# Side-chain changes in a minibinder against a DUF3806 protein

The target is a DUF3806 domain-containing protein from Bacteroidota.

Target sequence: MKLFNRLFGTNKKDNNGPMPTRNLNLQFTPTPNNGLNFALQFRHVVKENDDIDLDFSVESLKFIDLFLQRFKDEGLTVNDFAETIFIAGCYVGQVMVENCKAEWIKQDETNLPNGITMMPIVIKLQNGTITDPIAKAFKRFYNGNEDNISFYFQVFTEEKIKM

Starting binder sequence: MSSSKFLASREFKAKSGIRLELSMYRTKGEYKFVLFIIKPGRSDPDVAPLDSDEVFERLLERLSYFYGLSDEEVAELRAIYEEIKRRGRRR

The predicted pose of the binder on its target:
């Protein structure tokens, strides 16, 4: 009983990984309809802080990696930065929606065991696969470049990256 | 309503050091699969639920490209996928 039982079994000791340990103060209710609104919120944050106009292109995902790394390097913790990481992950998910015919769905509308996905909204890809870009953004921040967002996108989507 | 029941799994370690665990489970009367992808030295997987044989094949092709799996490693993963389907259905 390997990783499946560790993640979905009765042992609850390792719950704290890269995820926040507090409630998030989100501007919108985390529903599929608001996935875009969270992504637009992140675009606004970036415009205010960096004077960059994110355009939902696949290429713009390189900026997400740089953005998360910068604030990690400034010493912020996951709990310090949790809301911004959340909306950055929503931006990644929205890039999938706009470029890969993906859609936002509620976690509990998946037909998956509890714990396979971590976030209240997730992405359903065109081929039916479920992915959790918000959780990936938290992993990227917590673990660093080994959880690179651009690489994650290439592995999990069927969209060929064309520059 | 219905809970998920673990049925079978097999681990595969690629020459690159990446580890893959393919797990079969049953939920709402259907047989389903999930692929766990673990980078060297880590214990926290990336998780890829697999809704069909086609999704498995597409993901395997992309993993082969990005992690440099040999043809033999790809063939072994396919064999593992078929083996756990047989083993899991007997449970």
């Amino acid at each position: 009983m390997k990783l499946f039982n560790r993640l979905f079994g009765t042992n609850k000791k390792d719950n704290n990984g890269p995820m926040p340990t507090r409630n998030l103060n989100l501007q919108f209710t985390p529903t599929p309809n608001n996935g875009l609104n969270f992504a637009l919120q992140f675009r606004h944050v970036v415009k205010e802080n960096d004077d960059i106009d994110l355009d939902f292109s696949v290429e713009s995902l390189k900026f997400i990696d740089l953005f998360l790394q910068r604030f990690k390097d400034e010493g912020l913790t996951v709990n310090d930065f949790a809301e911004t990481i959340f909306i950055a992950g929503c931006y990644v998910g929205q890039v999938m929606v706009e470029n890969c015919k993906a859609e936002w769905i509620k976690q509990d509308e998946t037909n998956l065991p509890n714990g396979i996905t971590m976030m209240p909204i997730v992405i359903k890809l065109q081929n039916g696969t479920i992915t959790d870009p918000i959780a990936k953004a938290f992993k990227r921040f917590y673990n660093g470049n080994e959880d690179n967002i651009s690489f994650y996108f290439q592995v999990f989507t069927e969209e060929k990256i064309k520059m | 309503m219905s809970s998920s029941k673990f049925l079978a799994s097999r681990e595969f370690k690629a020459k690159s050091g990446i580890r893959l665990e393919l797990s079969m489970y049953r939920t709402k009367g259907e047989y389903k699969f999930v692929l766990f992808i673990i980078k060297p030295g880590r214990s926290d997987p990336d998780v890829a639920p697999l809704d069909s044989d086609e999704v498995f094949e597409r993901l395997l092709e992309r993993l082969s490209y990005f992690y440099g799996l040999s043809d033999e490693e790809v063939a072994e993963l396919r064999a593992i996928y078929e083996e756990i389907k047989r083993r899991g259905r007997r449970r």

All structures and binding outcomes here are computed predictions, and none comes from a laboratory measurement.

1. The starting design is the first running best, and its loop residue Asp44 sits near a like charge, the target's Asp147. What does changing Asp44 to Leu do? Predicted affinity falls. The binder can no longer be placed reliably on the target, so contacts offer no explanation. This loop position may need a polar side chain despite the nearby repulsion.

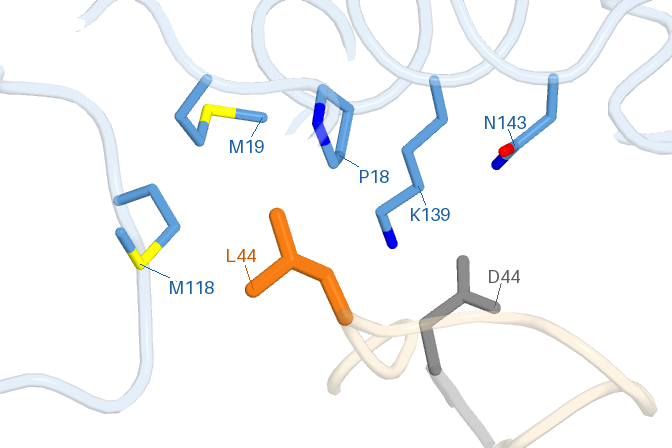
Binder Asp44 to Leu, with the old side chain gray, the new one orange, and target Pro18, Met19, Met118, Lys139 and Asn143 blue. Dashes in these pictures mark polar contacts in a single prediction; the discussion ignores those that don't recur across predictions.

2. Phe36, in the binder's third strand, rests against target Leu3, Phe4 and Leu7. How does a design with Phe36 to Val fare? Its predicted affinity falls, and its position on the target becomes uncertain. Valine is probably too short to fill the hydrophobic space that the ring occupies.

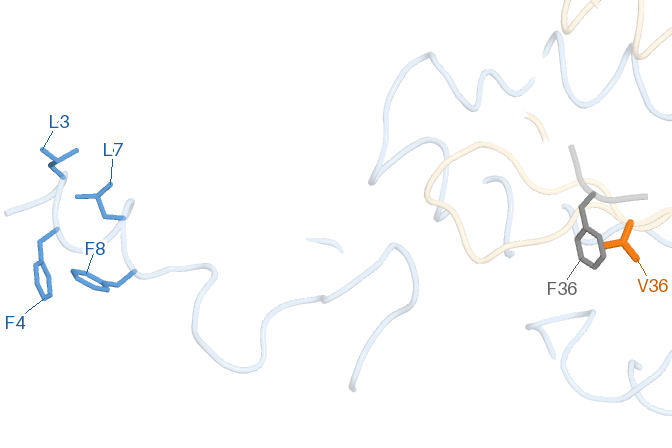
Binder Phe36 to Val, beside target Leu3, Phe4, Leu7 and Phe8.

3. Pro49, in the binder's fourth strand, touches target Leu112 and Ile130. What follows from Pro49 to Val? Predicted affinity rises sharply, and this design becomes the running best. Valine keeps those contacts and adds a backbone-to-backbone hydrogen bond with target Ile130. Binder Tyr25 also reaches target Leu112, while binder Thr27 and Lys28 meet target Asn111. Proline lacks a backbone NH, so replacing it likely lets the binder and target strands pair more fully.

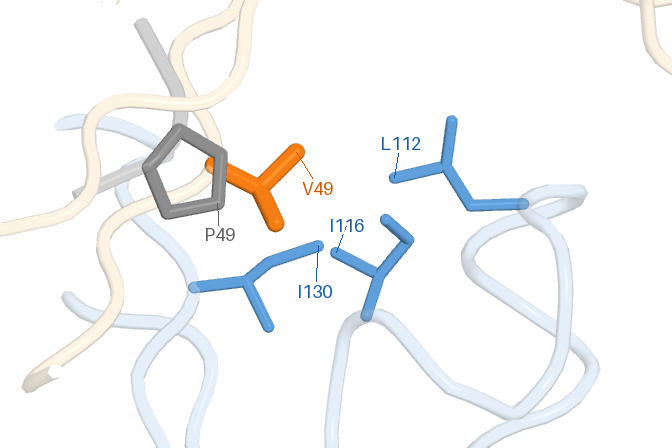
Binder Pro49 to Val, with target Leu112, Ile116 and Ile130.

4. Phe66, in the binder's first helix, lies against the target's helical Phe151, Gln154 and Val155. What is the effect of Phe66 to Ser? The change lowers predicted affinity. Serine retains only Phe151, and elsewhere binder Val47 loses a backbone hydrogen bond to target Thr131. A small polar group presumably covers this largely hydrophobic patch poorly.

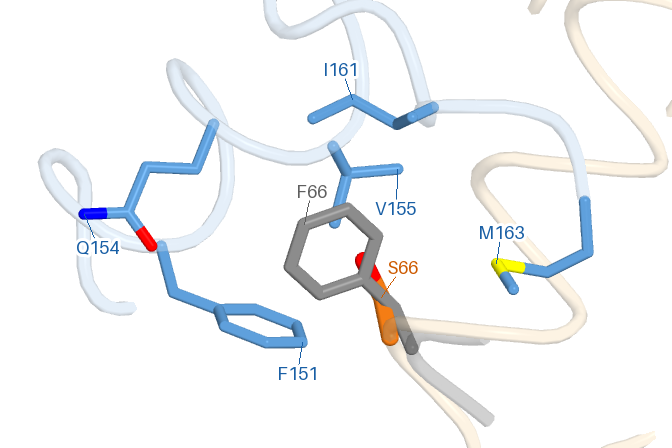
Binder Phe66 to Ser, facing target Phe151, Gln154, Val155, Ile161 and Met163.

5. Asp46, in the binder's fourth strand, forms salt bridges with target Lys136 and Lys139, touches target Phe156, and lies near the like charge of target Asp147. What happens with Asp46 to Ile? Predicted affinity falls steeply, and no dependable bound arrangement emerges. Isoleucine cannot pair with the lysines, which probably costs much more than relieving the repulsion gains.

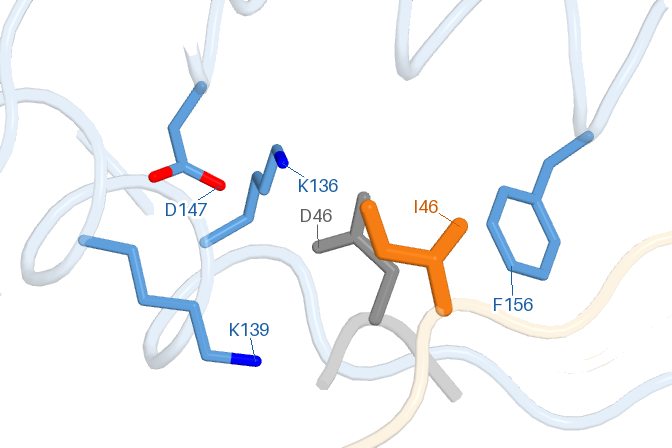
Binder Asp46 to Ile, among target Lys136, Lys139, Asp147 and Phe156.

6. Tyr25, in the binder's second strand, contacts the target loop at Leu112, Pro113 and Ile116. How does Tyr25 to His compare with the running best? It brings a fall in predicted affinity. Histidine touches only Pro113, and binder Thr27 loses its hydrogen bond to the backbone of target Asn111. The smaller, more polar ring seems less suited to these nonpolar residues.

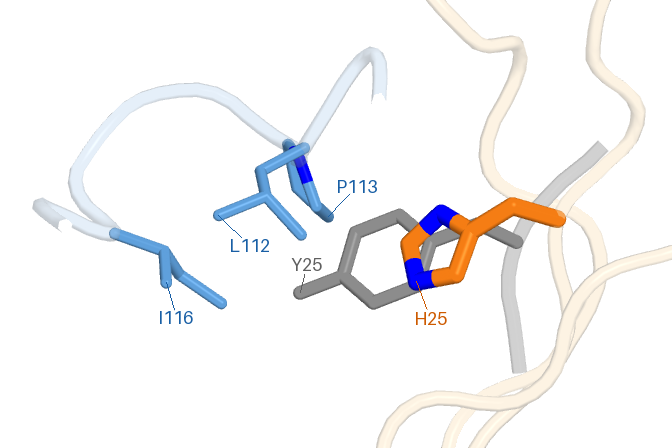
Binder Tyr25 to His, against target Leu112, Pro113 and Ile116.

7. Binder Phe66 still covers target Phe151, Gln154 and Val155. What comes of Phe66 to Asp? The fall in predicted affinity is large, and the binder's placement is too uncertain to read contacts from. Like serine, aspartate lacks the ring, and burying its charge likely adds a further penalty.

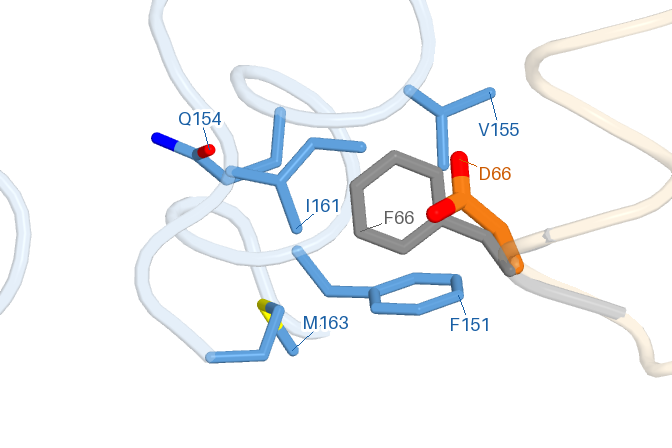
Binder Phe66 to Asp, laid onto the earlier design's pose, with target Phe151, Gln154, Val155, Ile161 and Met163.

8. Leu50, in the binder's fourth strand, only grazes target Thr129. What does Leu50 to Met do? Predicted affinity rises, so Met50 joins Val49 in the running best. Methionine makes no lasting contact with the target, leaving the gain unexplained by the interface. Its flexible chain might settle better within the binder itself.

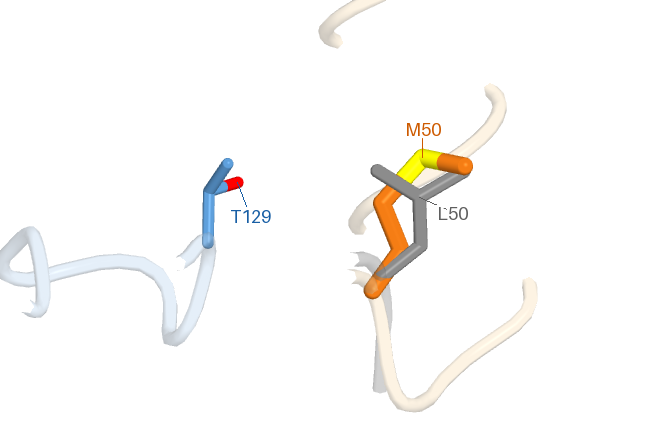
Binder Leu50 to Met, near target Thr129.

9. The backbone of binder Pro45, in a loop, hydrogen-bonds to target Lys139. Where does Pro45 to Asp leave the design? Predicted affinity holds about level, and the running best keeps proline. The backbone bond survives, but binder Asp44 loses its own backbone bond to that lysine and binder Asp46 its salt bridge. Binder Arg42 also no longer sits near the lysine's like charge, so losses and relief may cancel.

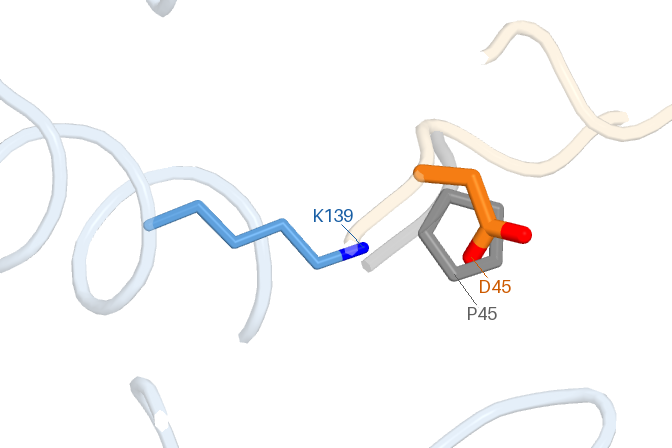
Binder Pro45 to Asp, beside target Lys139.

10. Lys28, in a binder loop, leans on target Asn111. What results from Lys28 to Trp? This design falls in predicted affinity. Tryptophan touches the same asparagine, while binder Val34 gains target Leu112 and binder Asp44 loses target Pro18. These shifts give no clear cause, though a bulky ring may have little to gain beside a polar residue.

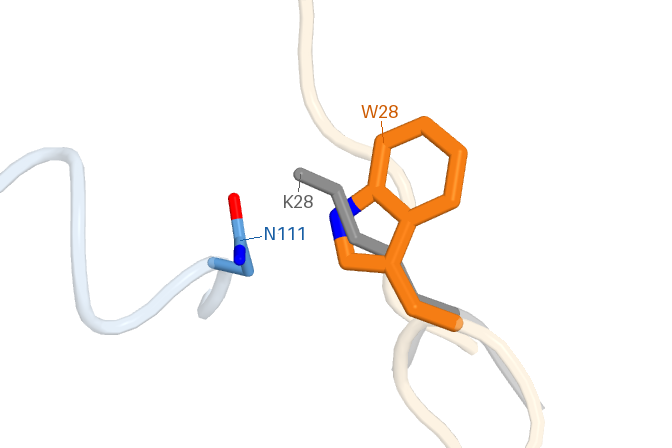
Binder Lys28 to Trp, next to target Asn111.

11. Val47, in the binder's fourth strand, makes a backbone hydrogen bond to target Thr131. How does Val47 to Ala turn out? Predicted affinity falls a long way. Alanine touches target Ile116, but the hydrogen bond is gone and binder Ile37 leaves target Phe156. A new salt bridge between binder Lys39 and target Asp147 does not compensate. Branched valine favors strand geometry and probably holds this backbone in position.

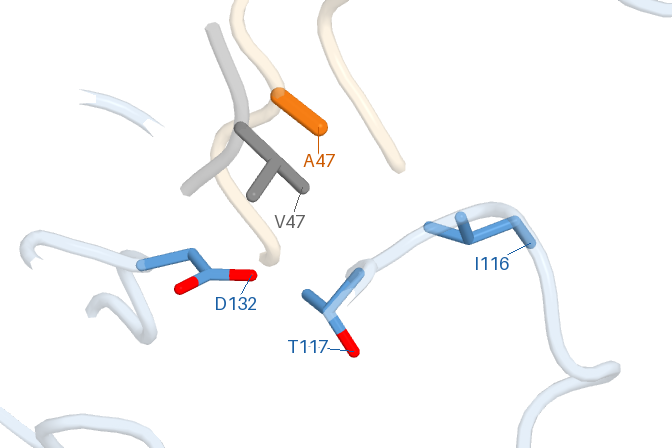
Binder Val47 to Ala, with target Ile116, Thr117 and Asp132.

12. Val34, in the binder's third strand, sits against target Ile116. What happens with Val34 to Phe? There is a steep fall in predicted affinity. The ring meets target Leu112 and Pro113 instead, while binder Tyr25, Lys28 and Lys32 lose their respective contacts with target Leu112, Asn111 and Thr110. The added bulk appears to crowd its neighbors away from the target.

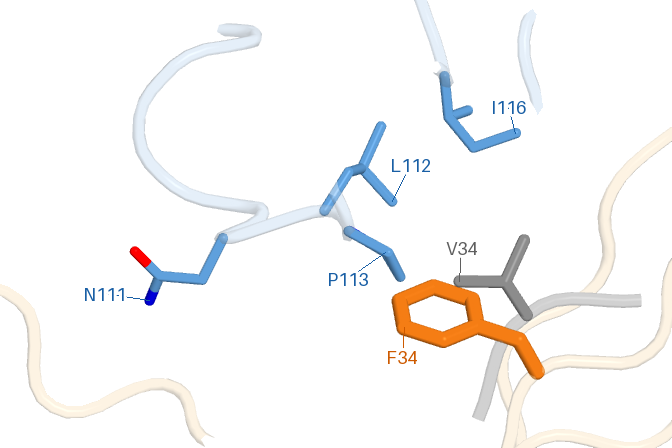
Binder Val34 to Phe, alongside target Asn111, Leu112, Pro113 and Ile116.

13. Thr27, in the binder's second strand, now simply rests on target Asn111. What is the effect of Thr27 to Val? The change raises predicted affinity, and Val27 is carried into the running best. Valine touches the same residue, so contacts do not explain the rise. Trading a hydroxyl for a methyl preserves the shape and may improve local packing.

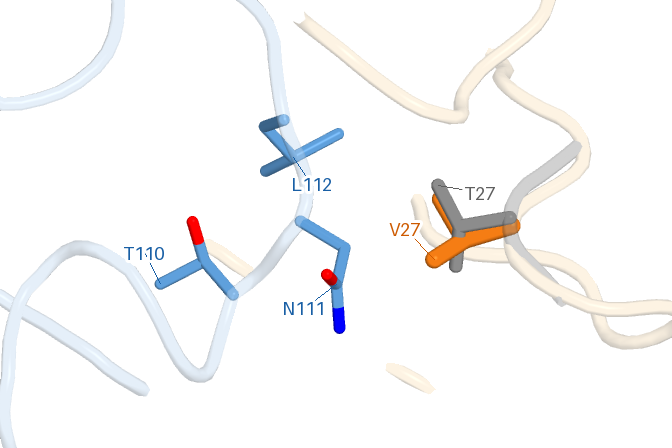
Binder Thr27 to Val, near target Thr110, Asn111 and Leu112.

14. Lys32, in the binder's third strand, hydrogen-bonds to the backbone of target Thr110. How does Lys32 to Leu fare? Predicted affinity falls. The leucine and binder Val34 now touch target Leu112, but the hydrogen bond disappears. That polar link is likely worth more than the extra hydrophobic contact.

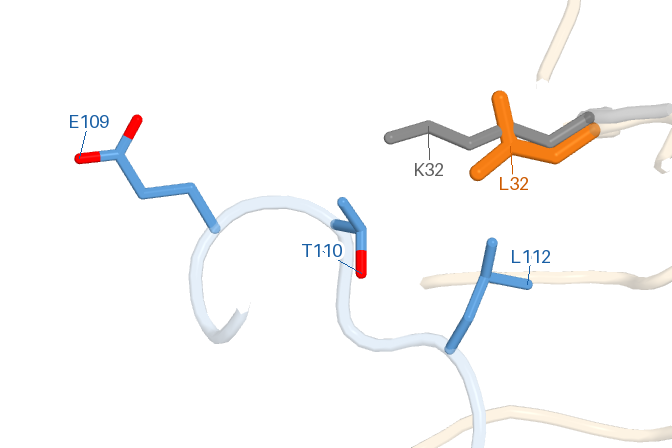
Binder Lys32 to Leu, with target Glu109, Thr110 and Leu112.

15. In the running best, binder Phe66 now reaches target Ile161 as well as Phe151, Gln154 and Val155. What does Phe66 to Asp do in this setting? Again, predicted affinity falls sharply. Aspartate keeps only Phe151, and distant contacts rearrange: binder Lys39 bonds to the backbone of target Glu146, while binder Lys32 and Ile37 lose target Thr110 and Phe156. Together with the serine design, this suggests that the patch needs a large nonpolar partner and tolerates negative charge badly.

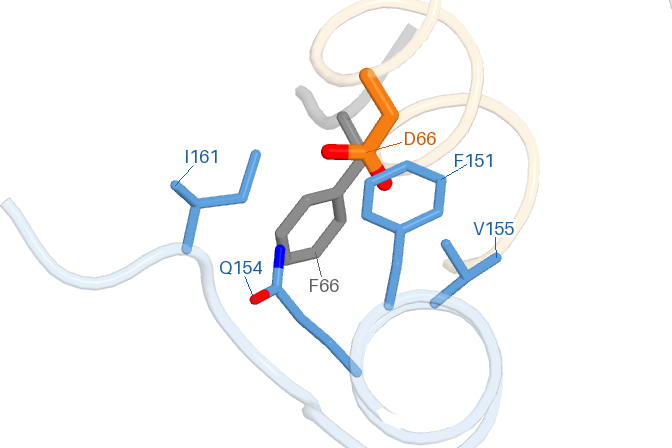
Binder Phe66 to Asp, facing target Phe151, Gln154, Val155 and Ile161.

16. Binder Tyr25 currently lies on target Leu112 and Pro113. What follows from Tyr25 to Phe? Predicted affinity falls, so tyrosine stays. Phenylalanine keeps those contacts and adds target Ile116, while binder Val34 gains target Leu112 and binder Arg62 loses target Ile161. The contacts do not settle the cause. Since histidine also does worse, ring size and the hydroxyl may each matter, although the hydroxyl shows no hydrogen bond to the target.

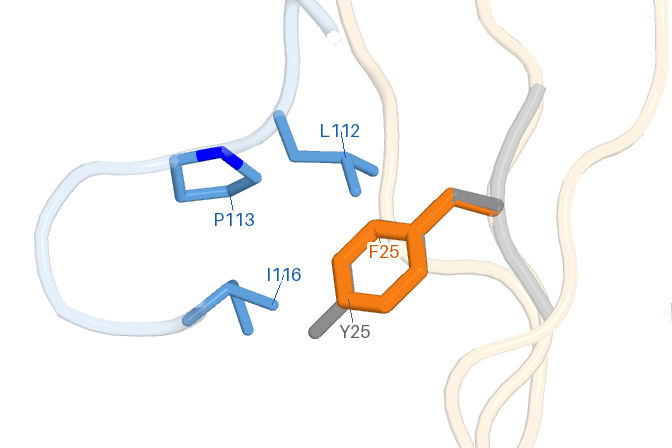
Binder Tyr25 to Phe, against target Leu112, Pro113 and Ile116.

The best overall is design 13, which combines Pro49 to Val, Leu50 to Met and Thr27 to Val. Its predicted affinity is far above that of the start, and its interface is modelled with confidence.

Final binder sequence: MSSSKFLASREFKAKSGIRLELSMYRVKGEYKFVLFIIKPGRSDPDVAVMDSDEVFERLLERLSYFYGLSDEEVAELRAIYEEIKRRGRRR

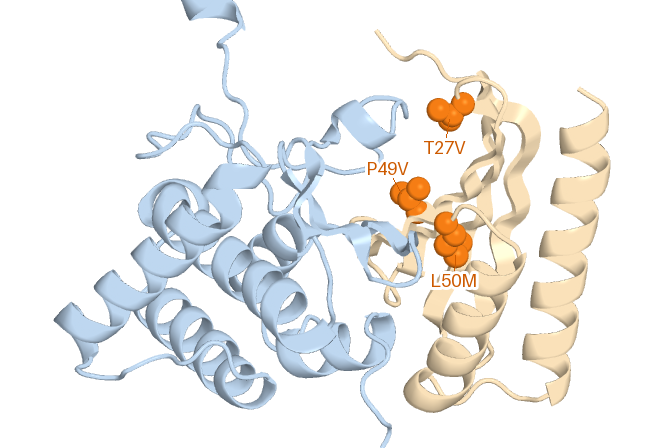
The whole final complex, with the target pale blue, the binder pale orange, and the side chains that differ from the start as orange spheres.

Against this target, the predictions favor a binder whose fourth strand pairs with the target strand at Ile130 and Thr131. Valine suits binder positions 47 and 49, and aspartate at 46 complements target Lys136 and Lys139. In the binder's helix, they favor a large hydrophobic ring at 66, covering target Phe151, Val155 and Ile161.

Along the target stretch from Thr110 to Ile116, the preferred binder residues are tyrosine at 25, compact valines at 27 and 34, a hydrogen-bonding lysine at 32, and phenylalanine at 36, which ends up against target Ile116. Binder Lys28, Asp44 and Met50 are also favored over the alternatives tried, for less certain reasons.

The predictions weigh most heavily against proline at binder position 49, alanine at 47, a bulky ring at 34, loss of the charge at 46, and a negative charge at 66. They also caution against trading an established polar link for extra hydrophobic contact.